The surface covered by this nanobody ran from an exposed strand near the target's N terminus, with a helix beside it, across a hydrophobic patch to loops bearing glycine and aspartate. The target was a plasmid stabilization system protein from Methanomicrobiales, or possibly one domain of it.

Target sequence: MRAAVFFADDRIKESFLALAASTAEDAEIYRCLNEAFDALALNAFCGIQIPKRLIPKSYITKYGIDNLWKYNFHKNWRLMYSVAGDGKTVVALILEWLPHKEYERRFGY

Starting nanobody: EVQLVESGGGVVQPGGSLRLSCAASGFEVRYFYTYWYRQAAGIERELIASIRSSGSTNYADSVKGRFTISRDNSENTMYLQMNSLRAEDTGLYYCVKHYLQHGPYEVLKRVWGQGTLVTVSS

This is the structural model for those sequences.
């Protein structure tokens, strides 16, 4: 299912754009995120859906979502996103991206 | 442009019922996902119900089985039927639509109504 990629808020968009003009390591994350966004644009359901009971409440309250997905990219990073729509367009809503250790801490592994 | 106007809020006893309405203009509710949010004092707003263009619905666990979202496409109006109301349901209730006039890789915007107050007290 093709989708339009949007950021959940200004902070996330600004964080994404800042990666391009930062360290070489951040520029690599920027490149990999662009590839992830392209994949989501072609198929919003290409990630792994988090079971509803396991969604941290902070995602629900902060972003007003009813579903959560993860997309694995780069060396064990996770892109957290939600699927929404406006009737004519499926939306992949970008919430945040996490390195492996932060993902494990966030989800209690 | 796009406008949402909520109505039907009021004061009710615990266990009572209310039906909220959301009159839409500038778009046709039958083609768009629409949402109900609520906000209690001092708390972040909570998504409580959604209806997709297909007619499929989703509910927060806190209201599931008690609240029903619906729409009347001929009146361009969305509804929230609230049954078995509890004190914790007190708050401002908003209907919401996503706004995608900007191209991709922008920040998602929401169009909100002004809200309708629901007070559940004895």
């Amino acid at each position: 299912m093709r989708a339009a990629v949007f950021f959940a808020d200004d902070r996330i968009k600004e964080s994404f754009l800042a990666l391009a003009a930062s360290t070489a390591e951040d520029a690599e994350i920027y490149r990999c995120l662009n590839e992830a966004f392209d994949a989501l644009a072609l198929n919003a359901f290409c990630g792994i859906q988090i079971p509803k009971r396991l969604i941290p409440k902070s995602y629900i309250t902060k972003y007003g979502i009813d579903n959560l997905w993860k997309y694995n990219f780069h060396k064990n990073w996770r892109l957290m996103y939600s699927v929404a729509g406006d009737g004519k367009t499926v939306v992949a809503l970008i919430l945040e991206w996490l390195p492996h250790k932060e993902y494990e801490r966030r989800f209690g592994y | 442009e796009v406008q949402l106007v909520e109505s039907g809020g009021g004061v009710v006893q615990p266990g009572g019922s209310l039906r909220l309405s959301c009159a839409a203009s500038g778009f046709e509710v039958r083609y768009f996902y629409t949402y109900w949010y609520r906000q209690a004092a001092g708390i972040e707003r909570e998504l409580i119900a959604s209806i997709r263009s297909s007619g499929s619905t989703n509910y927060a666990d806190s209201v599931k089985g008690r609240f029903t979202i619906s729409r009347d496409n001929s009146e361009n109006t969305m509804y929230l039927q609230m049954n078995s109301l509890r004190a914790e349901d007190t708050g401002l209730y908003y209907c919401v639509k996503h706004y995608l006039q900007h191209g991709p890789y922008e920040v998602l915007k929401r169009v909100w109504g002004q809200g309708t107050l629901v007070t559940v007290s004895s």

All structures and binding outcomes here came from computation, and none was measured. Residues were numbered sequentially along each chain, not by an antibody scheme.

At the start, the binder's CDR3 lay along the exposed strand, with Y105, E106 and L108 making backbone hydrogen bonds to target V5 or F7. In CDR1, F32 and Y33 covered target A84 to D86, while CDR2 and framework residues met the region around target G64 and D66. This design was the first baseline, meaning the best design so far, from which each mutant was made and against which it was judged.

E106F, in CDR3, ranked lower than the baseline. The glutamate had formed a salt bridge with target K13 and a backbone hydrogen bond with target F7. Phenylalanine could not supply that charge, but the mutant had no reliable pose, so the cause remained uncertain.

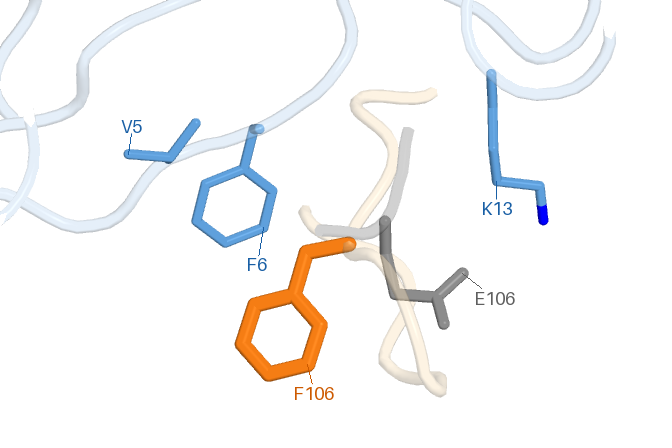
E106F beside target V5, F6 and K13, with the old side chain in gray, the new one in orange and target residues in blue. These views use one predicted model apiece and draw its polar contacts as dashes; a bond that most other predictions lack is treated as absent in the text.

Y33A/R52H, spanning CDR1 and CDR2, was predicted to bind worse. Binder Y33 had rested on target A84 and G85, while R52 only grazed target D66 and N67. The mutant could not be placed with confidence. Losing the tyrosine's packing was a plausible cost, though it could not be separated from the effect of the histidine.

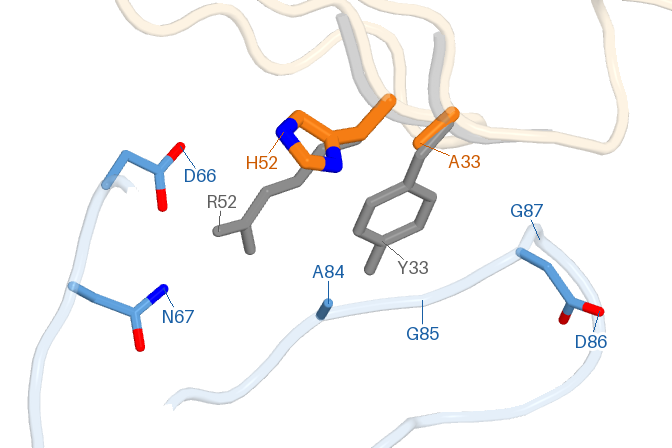
Y33A/R52H laid onto the earlier design's pose, near target D66, N67 and A84 to G87.

E106P was predicted to improve binding and became the baseline. Proline gave up the salt bridge to target K13, but kept the backbone bond to F7 and packed against F6. Its ring may have offered a compact nonpolar surface while restraining CDR3 beside the strand. Elsewhere, binder H102 gained contact with target F6, and binder Y105 with target K13. Binder Y33 exchanged packing on target A84 for a hydrogen bond to the G85 backbone, binder F32 left target D86, and binder Y37 lost its bond to target G64.

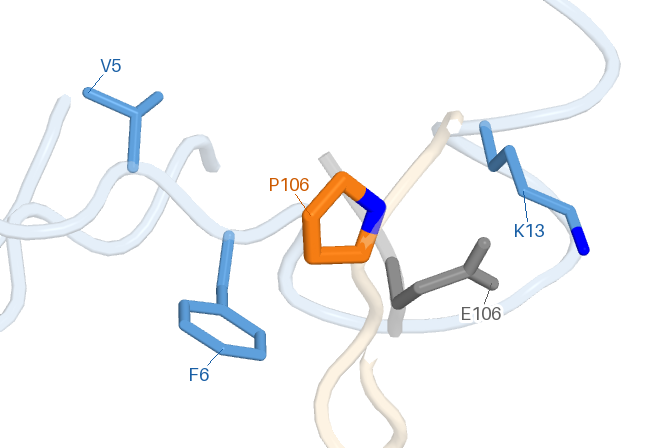
E106P with target V5, F6 and K13.

H98R, near the base of CDR3, left the ranking about the same and was not kept. The histidine had made no persistent contact, and the longer arginine merely brushed target A84, apparently finding little use for its charge. Binder Y33 lost its hydrogen bond to target G85.

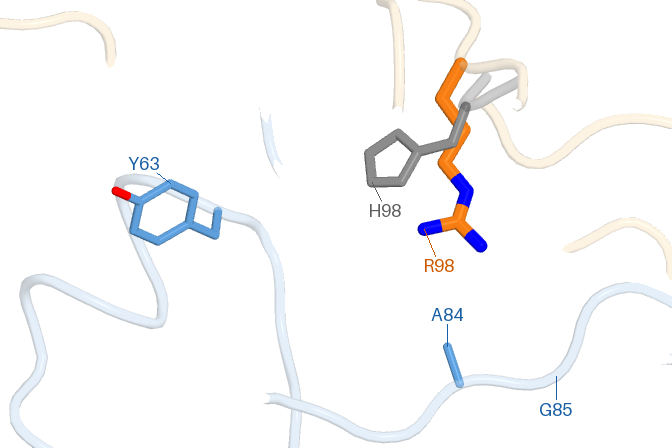
H98R near target Y63, A84 and G85.

L108A, in CDR3, was inferior by the score. The leucine had packed against target A8 and L93 while its backbone paired with F7. No dependable pose emerged with alanine, which suggested that this baseline relied on the leucine's packing to seat the loop.

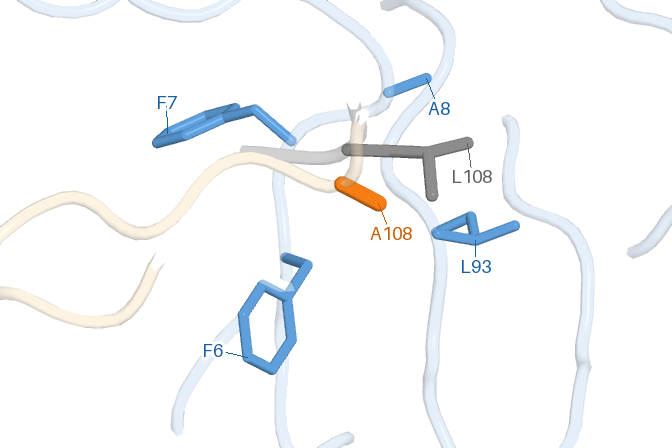
L108A with target F6, F7, A8 and L93.

L108W also ranked lower. The much larger indole may have fitted poorly where leucine met target A8 and L93, although the modelled complex was too uncertain to show a clash. Extra hydrophobic surface was evidently not enough at this position.

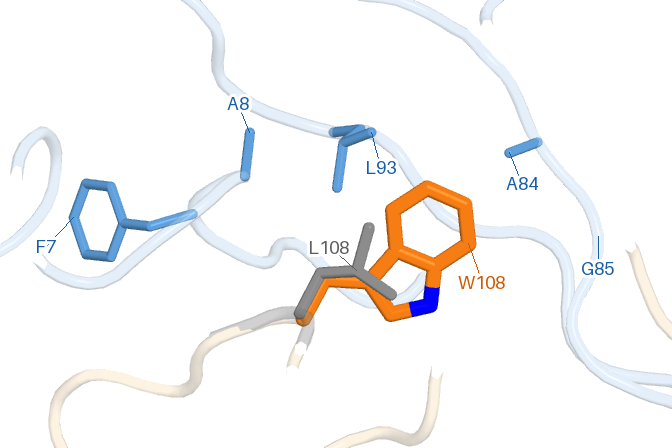
L108W among target F7, A8, A84, G85 and L93.

V107D, at the neighboring CDR3 position, was predicted to bind far worse. Valine had lain against target F7 and D9, and the aspartate mutant found no convincing placement. A carboxylate here would probably be repelled by D9, and it also replaced a branched side chain well suited to an extended backbone.

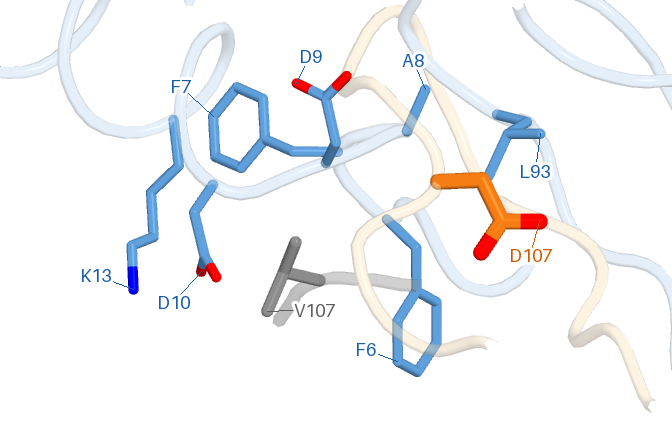
V107D laid onto the earlier design's pose, with target F6 to D10, K13 and L93.

Y35H/P106K ranked far lower. Binder Y35, in CDR1, had only light contact with target G64, whereas P106 had packed on target F6 and paired with the F7 backbone. Replacing the proline with a flexible lysine near target K13 could have been costly, but the pose was unresolved and neither mutation was tested alone.

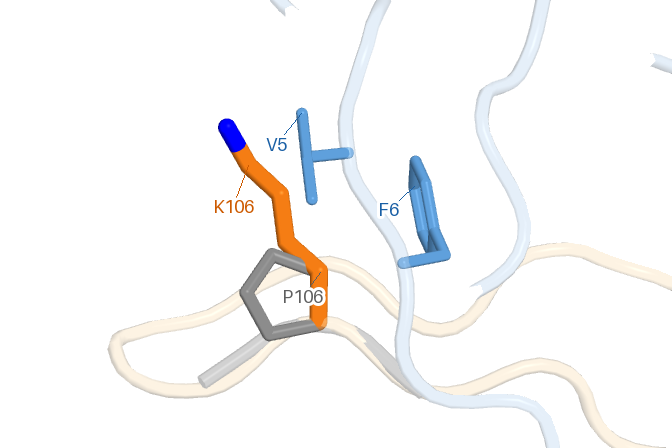
P106K beside target V5 and F6.

Y105G, in CDR3, was expected to hurt binding. In this baseline the tyrosine lay against K13, F16 and L17 on the target's helix. Glycine left no side chain to cover that patch and probably loosened the loop, consistent with the lack of a trustworthy pose.

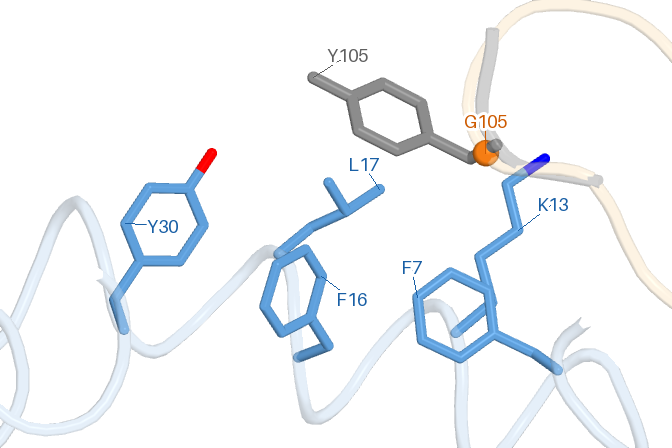
Y105G with target F7, K13, F16, L17 and Y30.

F32L, in CDR1, was predicted to bind far better and joined E106P in the baseline. The phenylalanine had no longer held a steady contact, whereas leucine settled on target A84, G85 and D86. Binder Y33 regained packing on target A84 in place of its bond to G85, and binder Y35 packed on target G64 and hydrogen-bonded to its backbone. The smaller aliphatic side chain seemed to let CDR1 as a whole sit more closely against these loops.

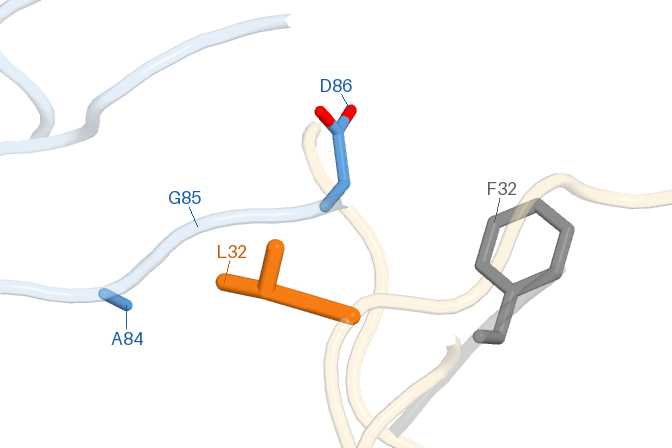
F32L at target A84, G85 and D86, with the old binder laid onto the new pose.

R52H, now on its own, was predicted to impair binding. In the new baseline this CDR2 arginine formed a salt bridge with target D66. Histidine instead packed on target G85 and hydrogen-bonded to its backbone, which apparently did not repay the loss of the charge pair.

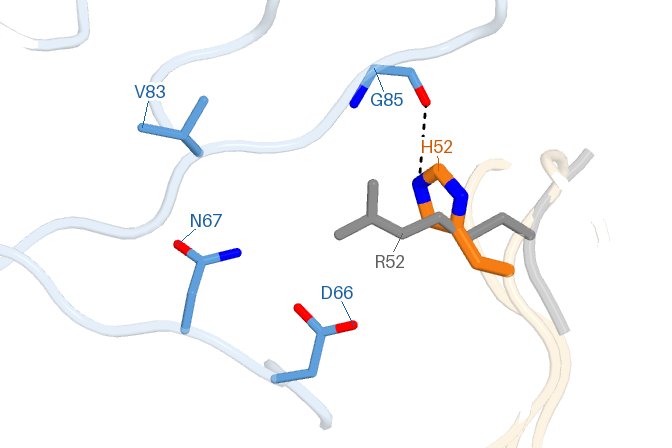
R52H near target D66, N67, V83 and G85.

R52Y likewise ranked lower. Tyrosine spread over target G64, I65 and D66, and binder S56 gained a hydrogen bond to D66, but the salt bridge was gone. Binder L32 also lost contact with target G85, while binder Y37 and R110 lost bonds to the backbones of target T61 and A8, respectively. Together, the histidine and tyrosine results suggested that arginine's charge and reach mattered more than added packing.

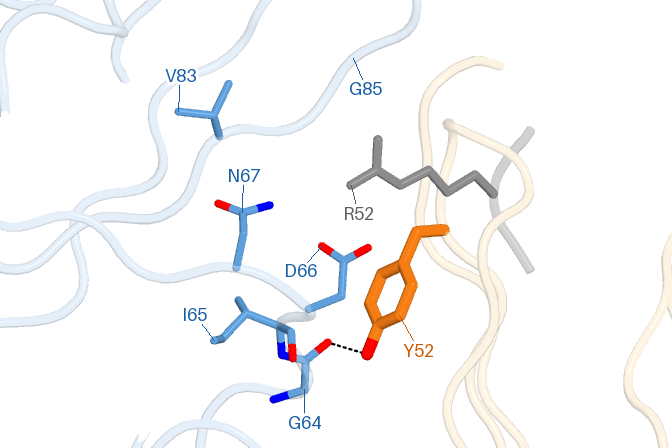
R52Y with target G64 to N67, V83 and G85.

V107Y was predicted to bind worse. Tyrosine kept the valine's contacts with target F7 and D9 and extended to D10 and K13, but binder K109 lost its salt bridge to target D10. The ring may have displaced a more useful interaction than any it added.

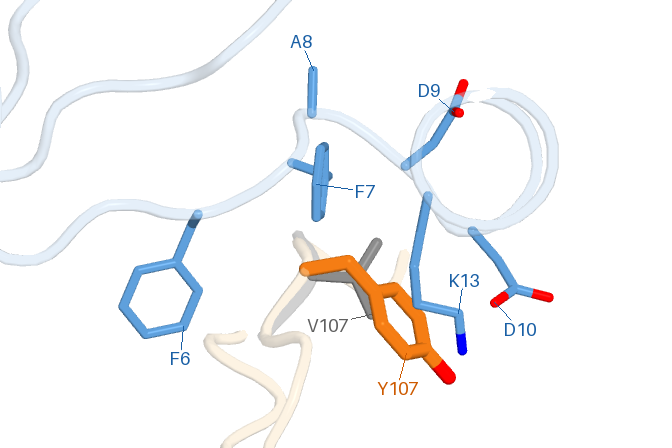
V107Y along target F6 to D10 and K13.

L108D was far inferior by the score, and its position on the target could not be established. In the baseline arrangement, aspartate would have brought a charge against nonpolar target A8 and L93, close to acidic D9. Both the cost of shedding water and charge repulsion were plausible causes.

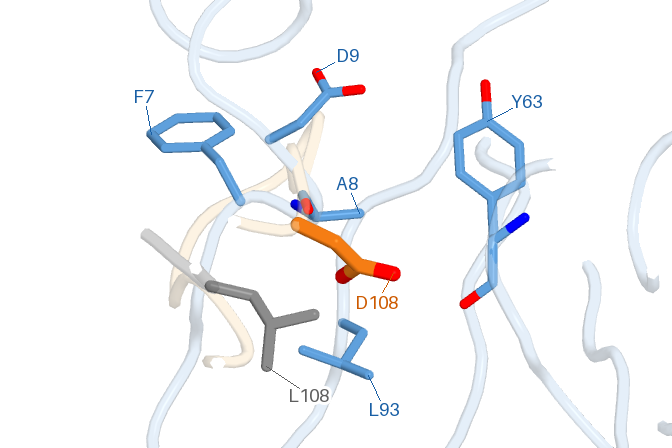
L108D laid onto the earlier design's pose, near target F7, A8, D9, Y63 and L93.

L108A, this time on the baseline containing F32L, ranked higher and was carried forward. Alanine retained the backbone bond to target F7 while giving up the packing on A8 and L93. Binder R52 gained a hydrogen bond to the backbone of target V83, and binder R110 moved its bond from the backbone of target A8 to that of K62. Only F32L distinguished this mutant from the earlier L108A, which had ranked lower. With CDR1 better seated, the leucine's packing may have become dispensable, and a smaller residue may have allowed a favorable shift.

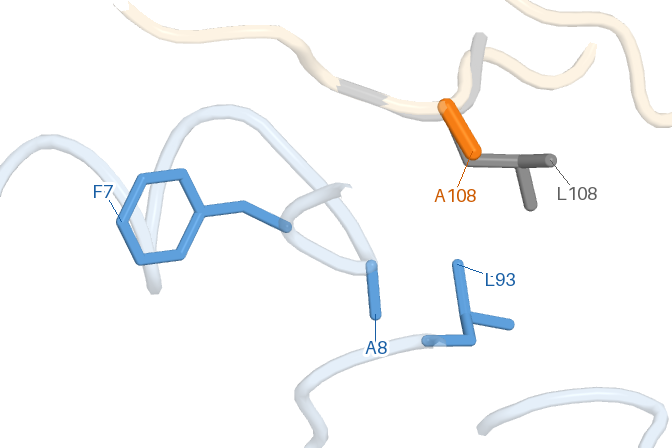
L108A beside target F7, A8 and L93.

Y105V was about level with the baseline, so tyrosine stayed. Valine still touched target F7, K13 and L17, though not F16. Binder R30 moved away from the like charge of target K88 and bonded to T89, binder K109 packed on target D10, and binder R110 formed a salt bridge with target D9. Set beside the glycine result, this suggested that the position needed some nonpolar bulk but not necessarily a ring.

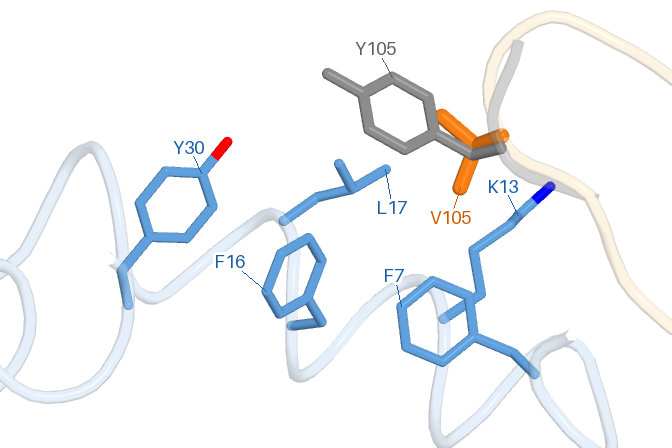
Y105V with target F7, K13, F16, L17 and Y30.

Y31E/H98R was expected to help binding and became the baseline. Binder H98 had only skimmed target A8, Y63 and L93, whereas arginine hydrogen-bonded to the backbones of A8 and Y63 and packed on L93. In CDR1, E31 remained peripheral like the tyrosine before it, just reaching target D86. Binder A108 gained packing on target F6, binder R30 drew away from target K88, and binder L32 lost contact with target A84. The arginine may have used room opened by L108A, which would explain its earlier lack of effect. However, neither mutation was isolated on this baseline, so the credit belonged to the pair.

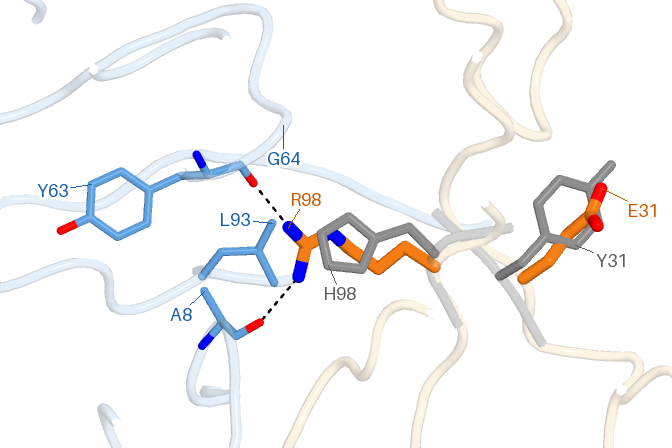
Y31E/H98R, with target A8, Y63, G64 and L93.

The best design overall was therefore Y31E/F32L/H98R/E106P/L108A. It ranked far higher than the starting nanobody, and its interface was predicted with confidence.

Final nanobody: EVQLVESGGGVVQPGGSLRLSCAASGFEVRELYTYWYRQAAGIERELIASIRSSGSTNYADSVKGRFTISRDNSENTMYLQMNSLRAEDTGLYYCVKRYLQHGPYPVAKRVWGQGTLVTVSS

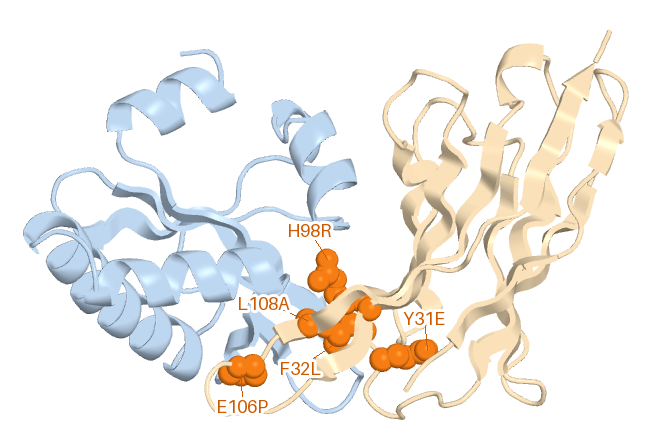
The whole final complex, with the target in pale blue, the binder in pale orange and side chains that differ from the start as orange spheres.

The predictions favored a binder whose CDR3 paired with the target's exposed strand, through backbone bonds from positions 106 and 108 to target F7, with binder L100, H102, P106 and A108 gathered around target F6. Proline was preferred at binder position 106, a compact valine at 107, and tyrosine or valine at 105 to cover the target's helix. At 108, leucine was preferred before F32L and alanine afterwards. Arginine at 98, reaching the backbones of target A8 and Y63, was favored only in that later setting and together with E31.

Across the target's loops, the predictions favored leucine at binder position 32 against target G85 and D86, and arginine at 52 paired with target D66, with binder Y33, Y35 and Y37 adding hydrogen bonds and packing. They argued against aspartate at binder positions 107 and 108 most clearly, and also against large aromatics at 106 to 108, glycine at 105, and trading the charge at 52 for packing. Because the preference at 108 reversed after a single change in CDR1, they also supported retesting a rejected mutation once the rest of the interface had shifted.